# Reading a mixed greasy and charged site: a nanobody against an LprI-like domain

The target is a lysozyme inhibitor LprI-like N-terminal domain-containing protein from Enterobacterales, and the sequence below may be one domain of it. The binder is a nanobody of 117 residues. Everything here, structures and outcomes alike, is computed, not measured: each change in binding reflects how a structure prediction model scores the interface of that variant.

Target sequence: MKLFSVLSFFIILISASDKDKKNTNEIIEKCMNIKYSPDVIDCMMKKEKETKKAYNKEFEAYLKSELNQDEISRDKESFTKLAREAKEGWDLYSENECLAEAASYEKNNDGYNATYNICLIEKNTQRINYYKEHKH

Starting nanobody sequence: QVQLVESGGGLVQSGDSLRLSCTASGRDSFIFDMGWYRQAPGKRRELVADIILRSSTNYADSVKGRFTISRDNTKDTVYLQMNSLKPEDTAVYYCNAVYLSDRKRYWGKGTQVTVSS

Predicted complex (target, then binder):
Amino acid sequence: MKLFSVLSFFIILISASDKDKKNTNEIIEKCMNIKYSPDVIDCMMKKEKETKKAYNKEFEAYLKSELNQDEISRDKESFTKLAREAKEGWDLYSENECLAEAASYEKNNDGYNATYNICLIEKNTQRINYYKEHKH
Amino acid sequence: QVQLVESGGGLVQSGDSLRLSCTASGRDSFIFDMGWYRQAPGKRRELVADIILRSSTNYADSVKGRFTISRDNTKDTVYLQMNSLKPEDTAVYYCNAVYLSDRKRYWGKGTQVTVSS
């Protein structure tokens, strides 16, 4: 039972990570065809903003879906508070992890900005998929 | 499997020029960072020059105005033109690349550059 459960979580995590990277690459593929590097960065920043909006929208849909379930209704205040705190935690984690990855480059060069935005697009997409898979 | 193959190193005299080249292979993905690091005996590996995305270049202060990096994206090849070489440029020069698909840095085996006075 315990060993089987650990293997299941491990397999799911590995598969989700590969899917998230593939989805990110598809989102920014057109950006990579741009010749002038600052325009590539602008393209990536636009994609990050779009996925951030989608992530925020998907969170609100997830929250609404969970709050409309009769079987969970007696814990609605606690669920709302903890779900929002979990989202704030994800936002802080995403920011710090993506800044840490970008830090291998000098601050604000094109490598820094590209790495930071690609990382955030990946985090936004990963969390969108989480909310979709956990809707009831 | 990713491979980076350097060429063009050697022994030269102070004031001479060398041209390094490096070709990456083994992964069908855009290389968003390609360039050169160097390591002299007893020192840490340091950035010499890179090309980020298609056109953004960076140089170490110690090589600005003497070294020029360029890239042929159709061949996944990066070049380092090294002019006005000095004994302090003596090092093993390592090609490296970061692929978009996994954002990992890959290294060549290095090529020795030796500048005698």

Both chains are numbered sequentially, so nanobody positions do not follow an antibody numbering scheme.

The site poses a chemical problem because it is not one kind of surface. The target offers greasy side chains (I28, M32, V40, I41, I118), acids (E101, D110, E122), a lysine (K21) close to two of those acids, and a polar spot at S37, where a loop meets a helix. A binder has to satisfy all of these at once. In the starting design, the first loop (CDR1) reaches the target's M32 and Y105, the second (CDR2) gathers around S37, and the third (CDR3) spans from I28 and M32 to the acids. Each design below alters the working design, meaning the best one so far.

## CDR2 around S37 and V40

The first design combines L to I at position 53 with V to A at position 98. In CDR2, L53 rests against the target's S37 and V40; in CDR3, V98 makes only slight contact with the target's Y105. Predicted affinity falls sharply, so the starting design remains the working design. I53 keeps V40 but loses S37, and A98 has no steady contact. Isoleucine is as greasy as leucine but branches differently, so shape may matter at 53, though the paired mutation leaves this open.

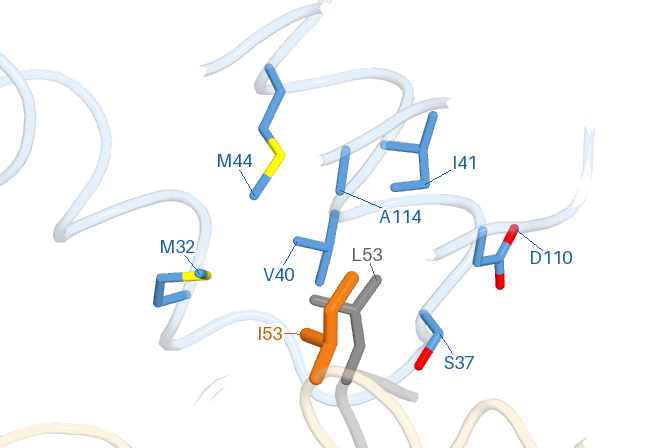
L to I at position 53, with the old side chain in gray, the new one in orange and target residues including S37, V40 and I41 in blue. Each close-up shows one of several predicted models, with close polar atoms joined by dashes; the text follows the consensus of the predictions, so the two can differ.

Next, L53 becomes Y, together with F to Y at position 32. F32, in CDR1, lies against the target's Y105, while L53 holds its place by S37 and V40. The pair is predicted to be strongly damaging, and neither mutation is kept. The model does not settle on a position for either new tyrosine, so the contacts cannot say which one does the harm.

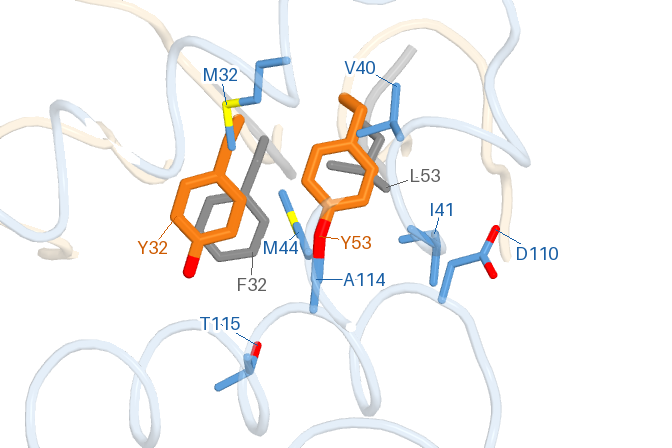
L to Y at position 53 and F to Y at position 32, near the target's M32, V40, I41 and T115.

The third design carries D to Q at position 33, I to F at position 52 and R to K at position 54. D33 hydrogen-bonds to the target's Y105. I52 touches Y105, D110 and G111, and its backbone hydrogen-bonds to S37. R54 bonds to the backbone of M32 and lies along K35. The predicted effect is strongly negative, and the working design is unchanged. K54 keeps both of its predecessor's contacts, but Q33 only grazes Y105, and F52 loses D110 and the backbone bond to S37. Those lost polar contacts are a plausible cause, with no way to divide the blame.

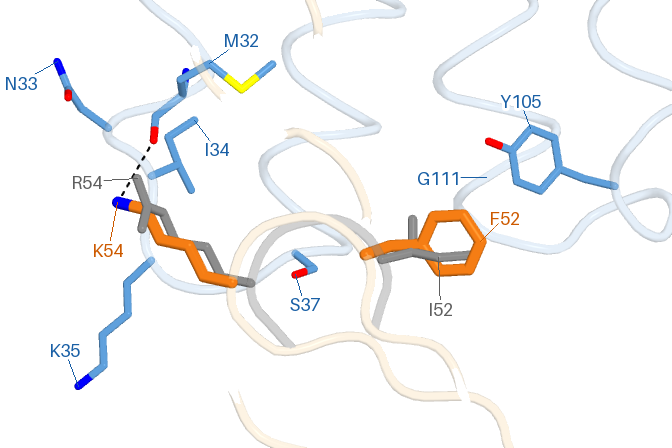
I to F at position 52 and R to K at position 54, near the target's M32, K35, S37, Y105 and G111.

## Serines at S37, arginine at the acids

Here S becomes G at position 55 and R becomes H at position 103. S55 is densely bonded to the target's S37, through both its backbone and its side chain. R103, in CDR3, forms salt bridges with E101 and E122 and touches I118, despite having K21's like charge nearby. The combination is expected to reduce affinity greatly and is set aside. Neither new residue is placed reliably, but glycine has no side chain with which to bond S37, and histidine is a weaker partner for two acids.

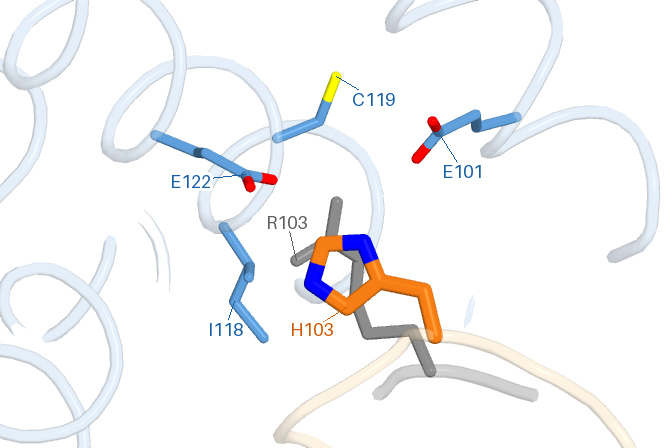
R to H at position 103, beside the target's E101, I118, C119 and E122.

A second change at R103, this time to A, comes with S to H at position 56. S56 hydrogen-bonds to the target's S37 and D110 and sits against D110. Predicted affinity again drops by a large margin, and the working design stands. The new side chains have no dependable position in the model. Alanine certainly cannot form a salt bridge, which may account for part of the loss.

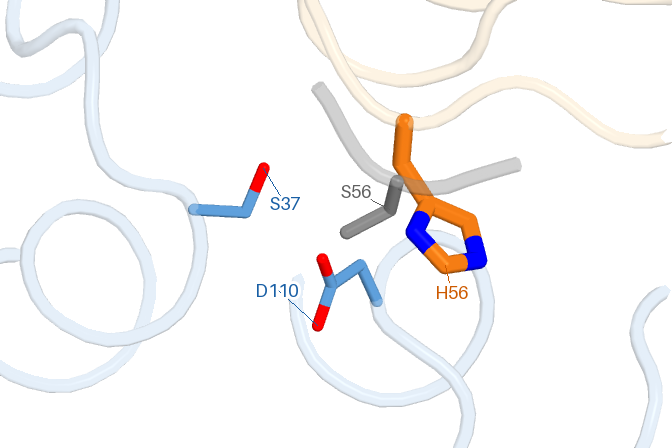
S to H at position 56, beside the target's S37 and D110.

Three mutations follow together: S to P at position 56, S to E at position 101 and R to S at position 105. S56 has the bonds just described, while S101 and R105, both in CDR3, make only light contact, the first with the target's K21 and N25, the second with Y105. The predicted effect is strongly negative, and none of the three is adopted. All three new residues are poorly resolved. Proline has no backbone N–H to offer and no polar side chain, which suits a bonded position badly, but the other two mutations could contribute.

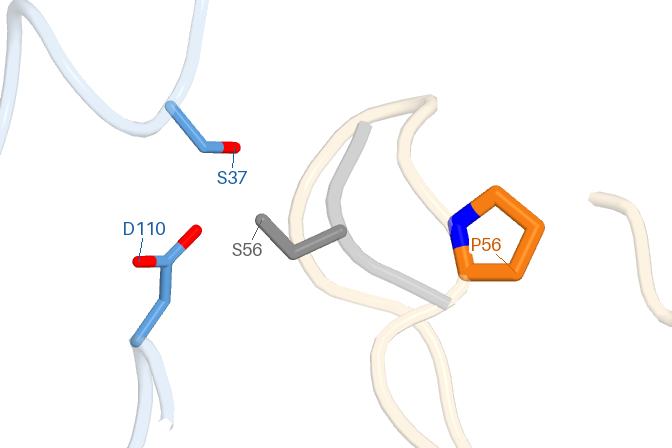
S to P at position 56, laid onto the earlier design's pose, with the target's S37 and D110.

## CDR1 at M32, with its neighbors

This design pairs F to Y at position 30 with S to T at position 55. F30 lies on the target's M32, and S55 has its cluster of bonds to S37. Predicted affinity rises, and both mutations enter the working design. Y30 still covers M32, and T55 reproduces every bond S55 made. Elsewhere, F32 gains contact with G111 and R54 loses K35. Both replacements keep the character of the old residue while adding a little bulk, but the contacts do not show where the gain comes from.

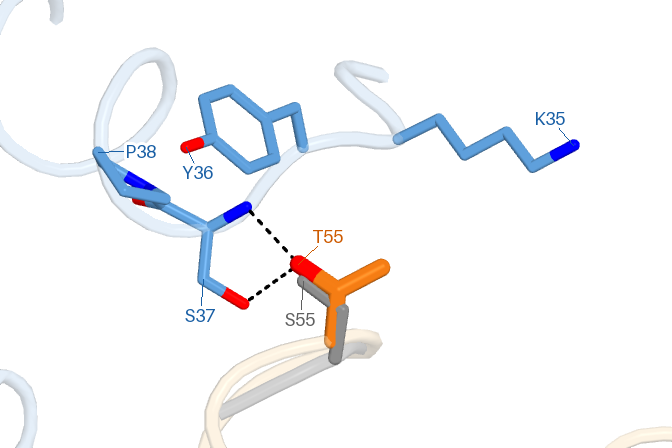
S to T at position 55, near the target's K35, Y36, S37 and P38.

From this new base, Y30 changes to I and R103 changes to Y. Y30 touches the target's M32; R103 still bridges E101 and E122. The pair is predicted to be strongly damaging, so Y30 and R103 stay. I30 reaches both E29 and M32, and Y103 bonds to T115 and touches I118, but the salt bridges are gone, as are the backbone bonds from I52 and T55 to S37. Losing the positive charge beside two acids is the likeliest single reason.

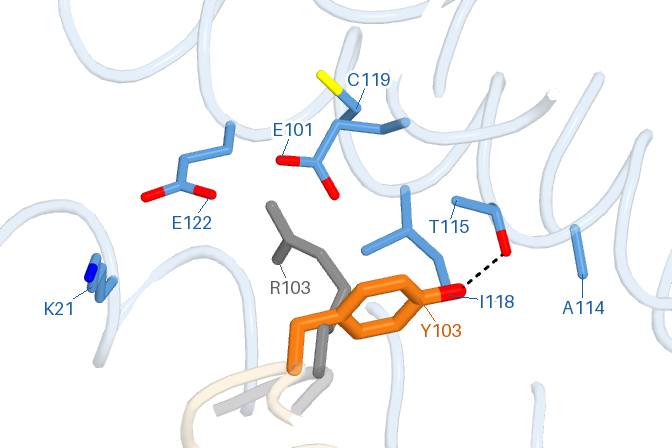
R to Y at position 103, near the target's K21, E101, T115, I118 and E122.

Charge is the theme of the next pair, Y to D at position 30 and L to K at position 53. Y30 rests on the target's M32, and L53 now touches I41 as well as S37 and V40. Predicted affinity falls steeply, and the working design is retained. D30 ends up near the like charge of E29, and K53 leaves its greasy neighbors for M32. New hydrogen bonds from D50 and N58 to N109 do not make up for this. Putting charge where the target is acidic or greasy probably explains the loss.

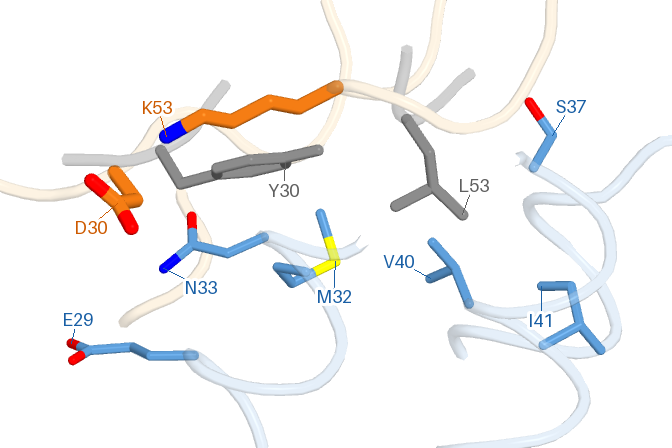
L to K at position 53 and Y to D at position 30, near the target's E29, M32, S37, V40 and I41.

## Aromatic side chains across the three loops

Three mutations arrive together: F to Y at position 32, R to W at position 54 and S to Y at position 101. F32 touches the target's Y105, G111 and A114, R54 bonds to the backbone of M32, and S101 has only slight contact with K21 and N25. The set is predicted to be advantageous, and all three are carried forward. Y32 now bonds to T115 and touches A114 and I118. W54 covers M32 and K35 and bonds to the backbones of M32 and I34, while its own backbone bonds to S37. Y101 settles against K21 and N25. Larger aromatic surfaces with some polar reach suit this mixed site, though the gain belongs to the set, not to any one member.

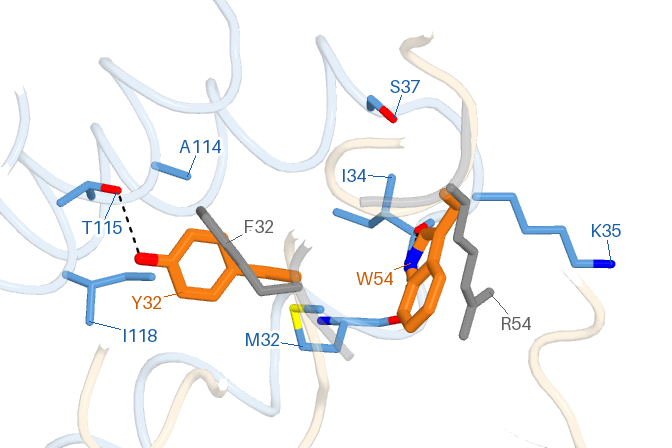
R to W at position 54 and F to Y at position 32, near the target's M32, K35, S37, T115 and I118.

## CDR3 at I28 and M32, CDR1 at Y105

The working design now takes D to R at position 33 and L to I at position 100. D33 bonds to the target's Y105, and L100 nestles among N25, I28 and M32. The predicted effect is strongly negative, and both changes are dropped. R33 still touches Y105 but no longer bonds to it, and R105 loses its own bond there. I100 keeps I28 and M32 and exchanges N25 for I118. The reversed charge at 33 is the likelier fault, since I100 remains in greasy company.

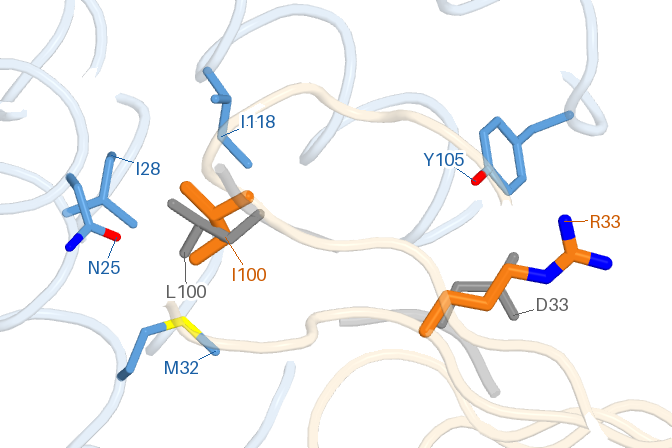
L to I at position 100 and D to R at position 33, near the target's N25, I28, M32, Y105 and I118.

Another change at L100, to R, is joined by T to S at position 55, which restores the starting residue there. L100 has its greasy contacts and T55 its bonds to the target's S37. Predicted affinity falls by a wide margin, and the working design holds. Neither new side chain is modelled with confidence. A charged arginine is a poor match for I28 and M32, which may well be the main problem.

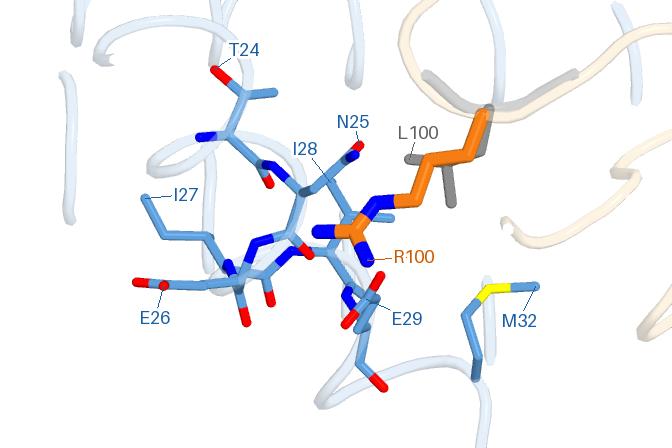
L to R at position 100, laid onto the earlier design's pose, with the target's N25, I28, E29 and M32.

## L53 and R103 revisited

L to I at position 53 returns, now alongside R to Y at position 103. L53 touches the target's M32, S37, V40 and I41; R103 bridges E101 and E122 and lies against I118 and C119. Together they are expected to reduce affinity severely, and neither is kept. I53 loses M32 and I41 while gaining A114. Y103 keeps its neighbors and bonds to E122, yet it is uncharged, so the salt bridges are lost, and that is a reasonable explanation.

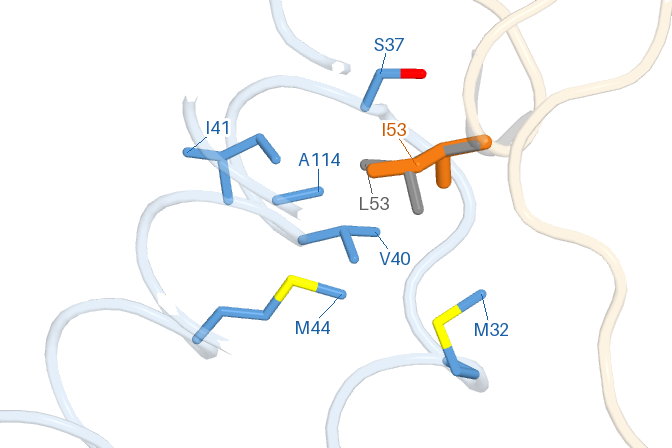
L to I at position 53, near the target's M32, S37, V40, I41 and A114.

## Y32, Y101 and the edge at D110

Two of the aromatic residues are now replaced, Y to D at position 32 and Y to N at position 101. Y32 touches the target's A114 and I118 and bonds to T115, while Y101 lies against K21 and N25. The pair is predicted to be highly damaging, and both tyrosines remain. The model gives no reliable placement for D32 or N101. Both mutations remove aromatic surface, which may be the reason.

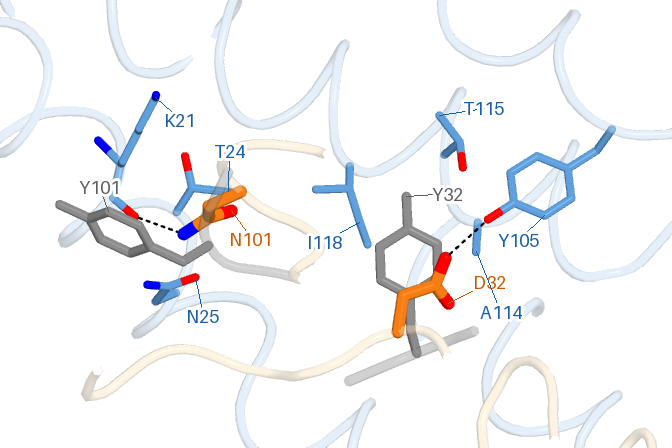
Y to D at position 32 and Y to N at position 101, near the target's K21, N25, A114, T115 and I118.

The next design joins N to Y at position 58 with L to I at position 100. N58, at the edge of CDR2, has only a marginal contact with the target's N109, and L100 sits by N25, I28 and M32. Predicted affinity rises, and both mutations are accepted. Y58 covers N109 and D110 and bonds to D110 through both that residue's side chain and its backbone. I100 again gives up N25 for I118, S29 bonds to N25, and I52 loses Y105. The new contacts of Y58 offer a likely reason, although I100 came with it.

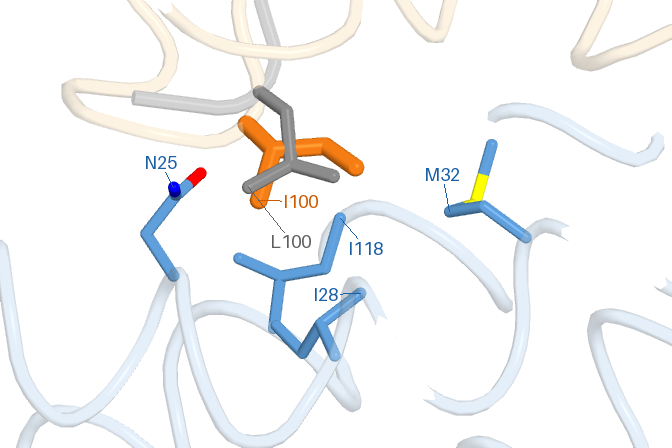
L to I at position 100, near the target's N25, I28, M32 and I118.

This is the best design of the series, and its predicted affinity is far above that of the starting nanobody.

Final nanobody sequence: QVQLVESGGGLVQSGDSLRLSCTASGRDSYIYDMGWYRQAPGKRRELVADIILWTSTYYADSVKGRFTISRDNTKDTVYLQMNSLKPEDTAVYYCNAVYIYDRKRYWGKGTQVTVSS

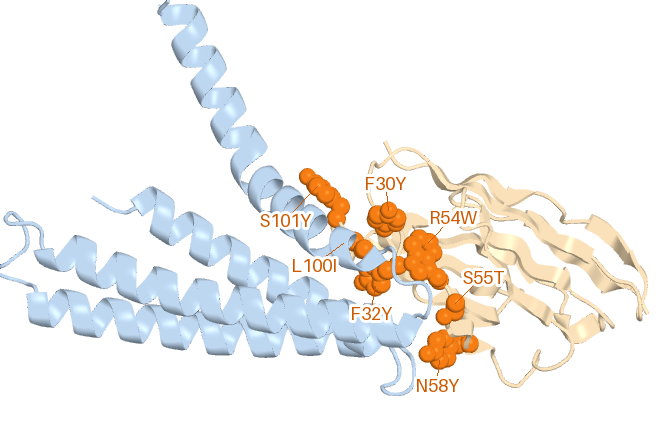
The whole final complex, with the target in pale blue, the nanobody in pale orange and the side chains that differ from the start as orange spheres.

## What this target wants from a binder

Every design changed at least two residues, so these lessons are what the predictions favor, not isolated effects.

At the target's S37, the predictions favor a small hydroxyl side chain at positions 55 and 56. Threonine at 55 appears in a gain, and glycine at 55 and histidine or proline at 56 appear only in losses. Beside them, position 53 favors leucine: isoleucine (twice), tyrosine and lysine all come with large losses. Position 54 favors tryptophan, which spans M32 and K35.

Against the acids E101 and E122, arginine at 103 looks worth protecting. Histidine, alanine and tyrosine there all accompany large losses, always with a partner mutation. Aspartate at 33 deserves similar care, since both glutamine and arginine lose its bond to Y105.

Tyrosine serves well at 30, 32, 58 and 101, where the target mixes greasy and polar groups. F to Y at 32 occurs in both a loss and a gain, so its value may depend on its company. Position 100 needs a greasy side chain: isoleucine also appears on both sides, but arginine only in a loss.

What to avoid is charge placed on the greasy patch of I28, M32, V40 and I41, a negative charge near E29, and any trade of R103's salt bridges for neutral contacts.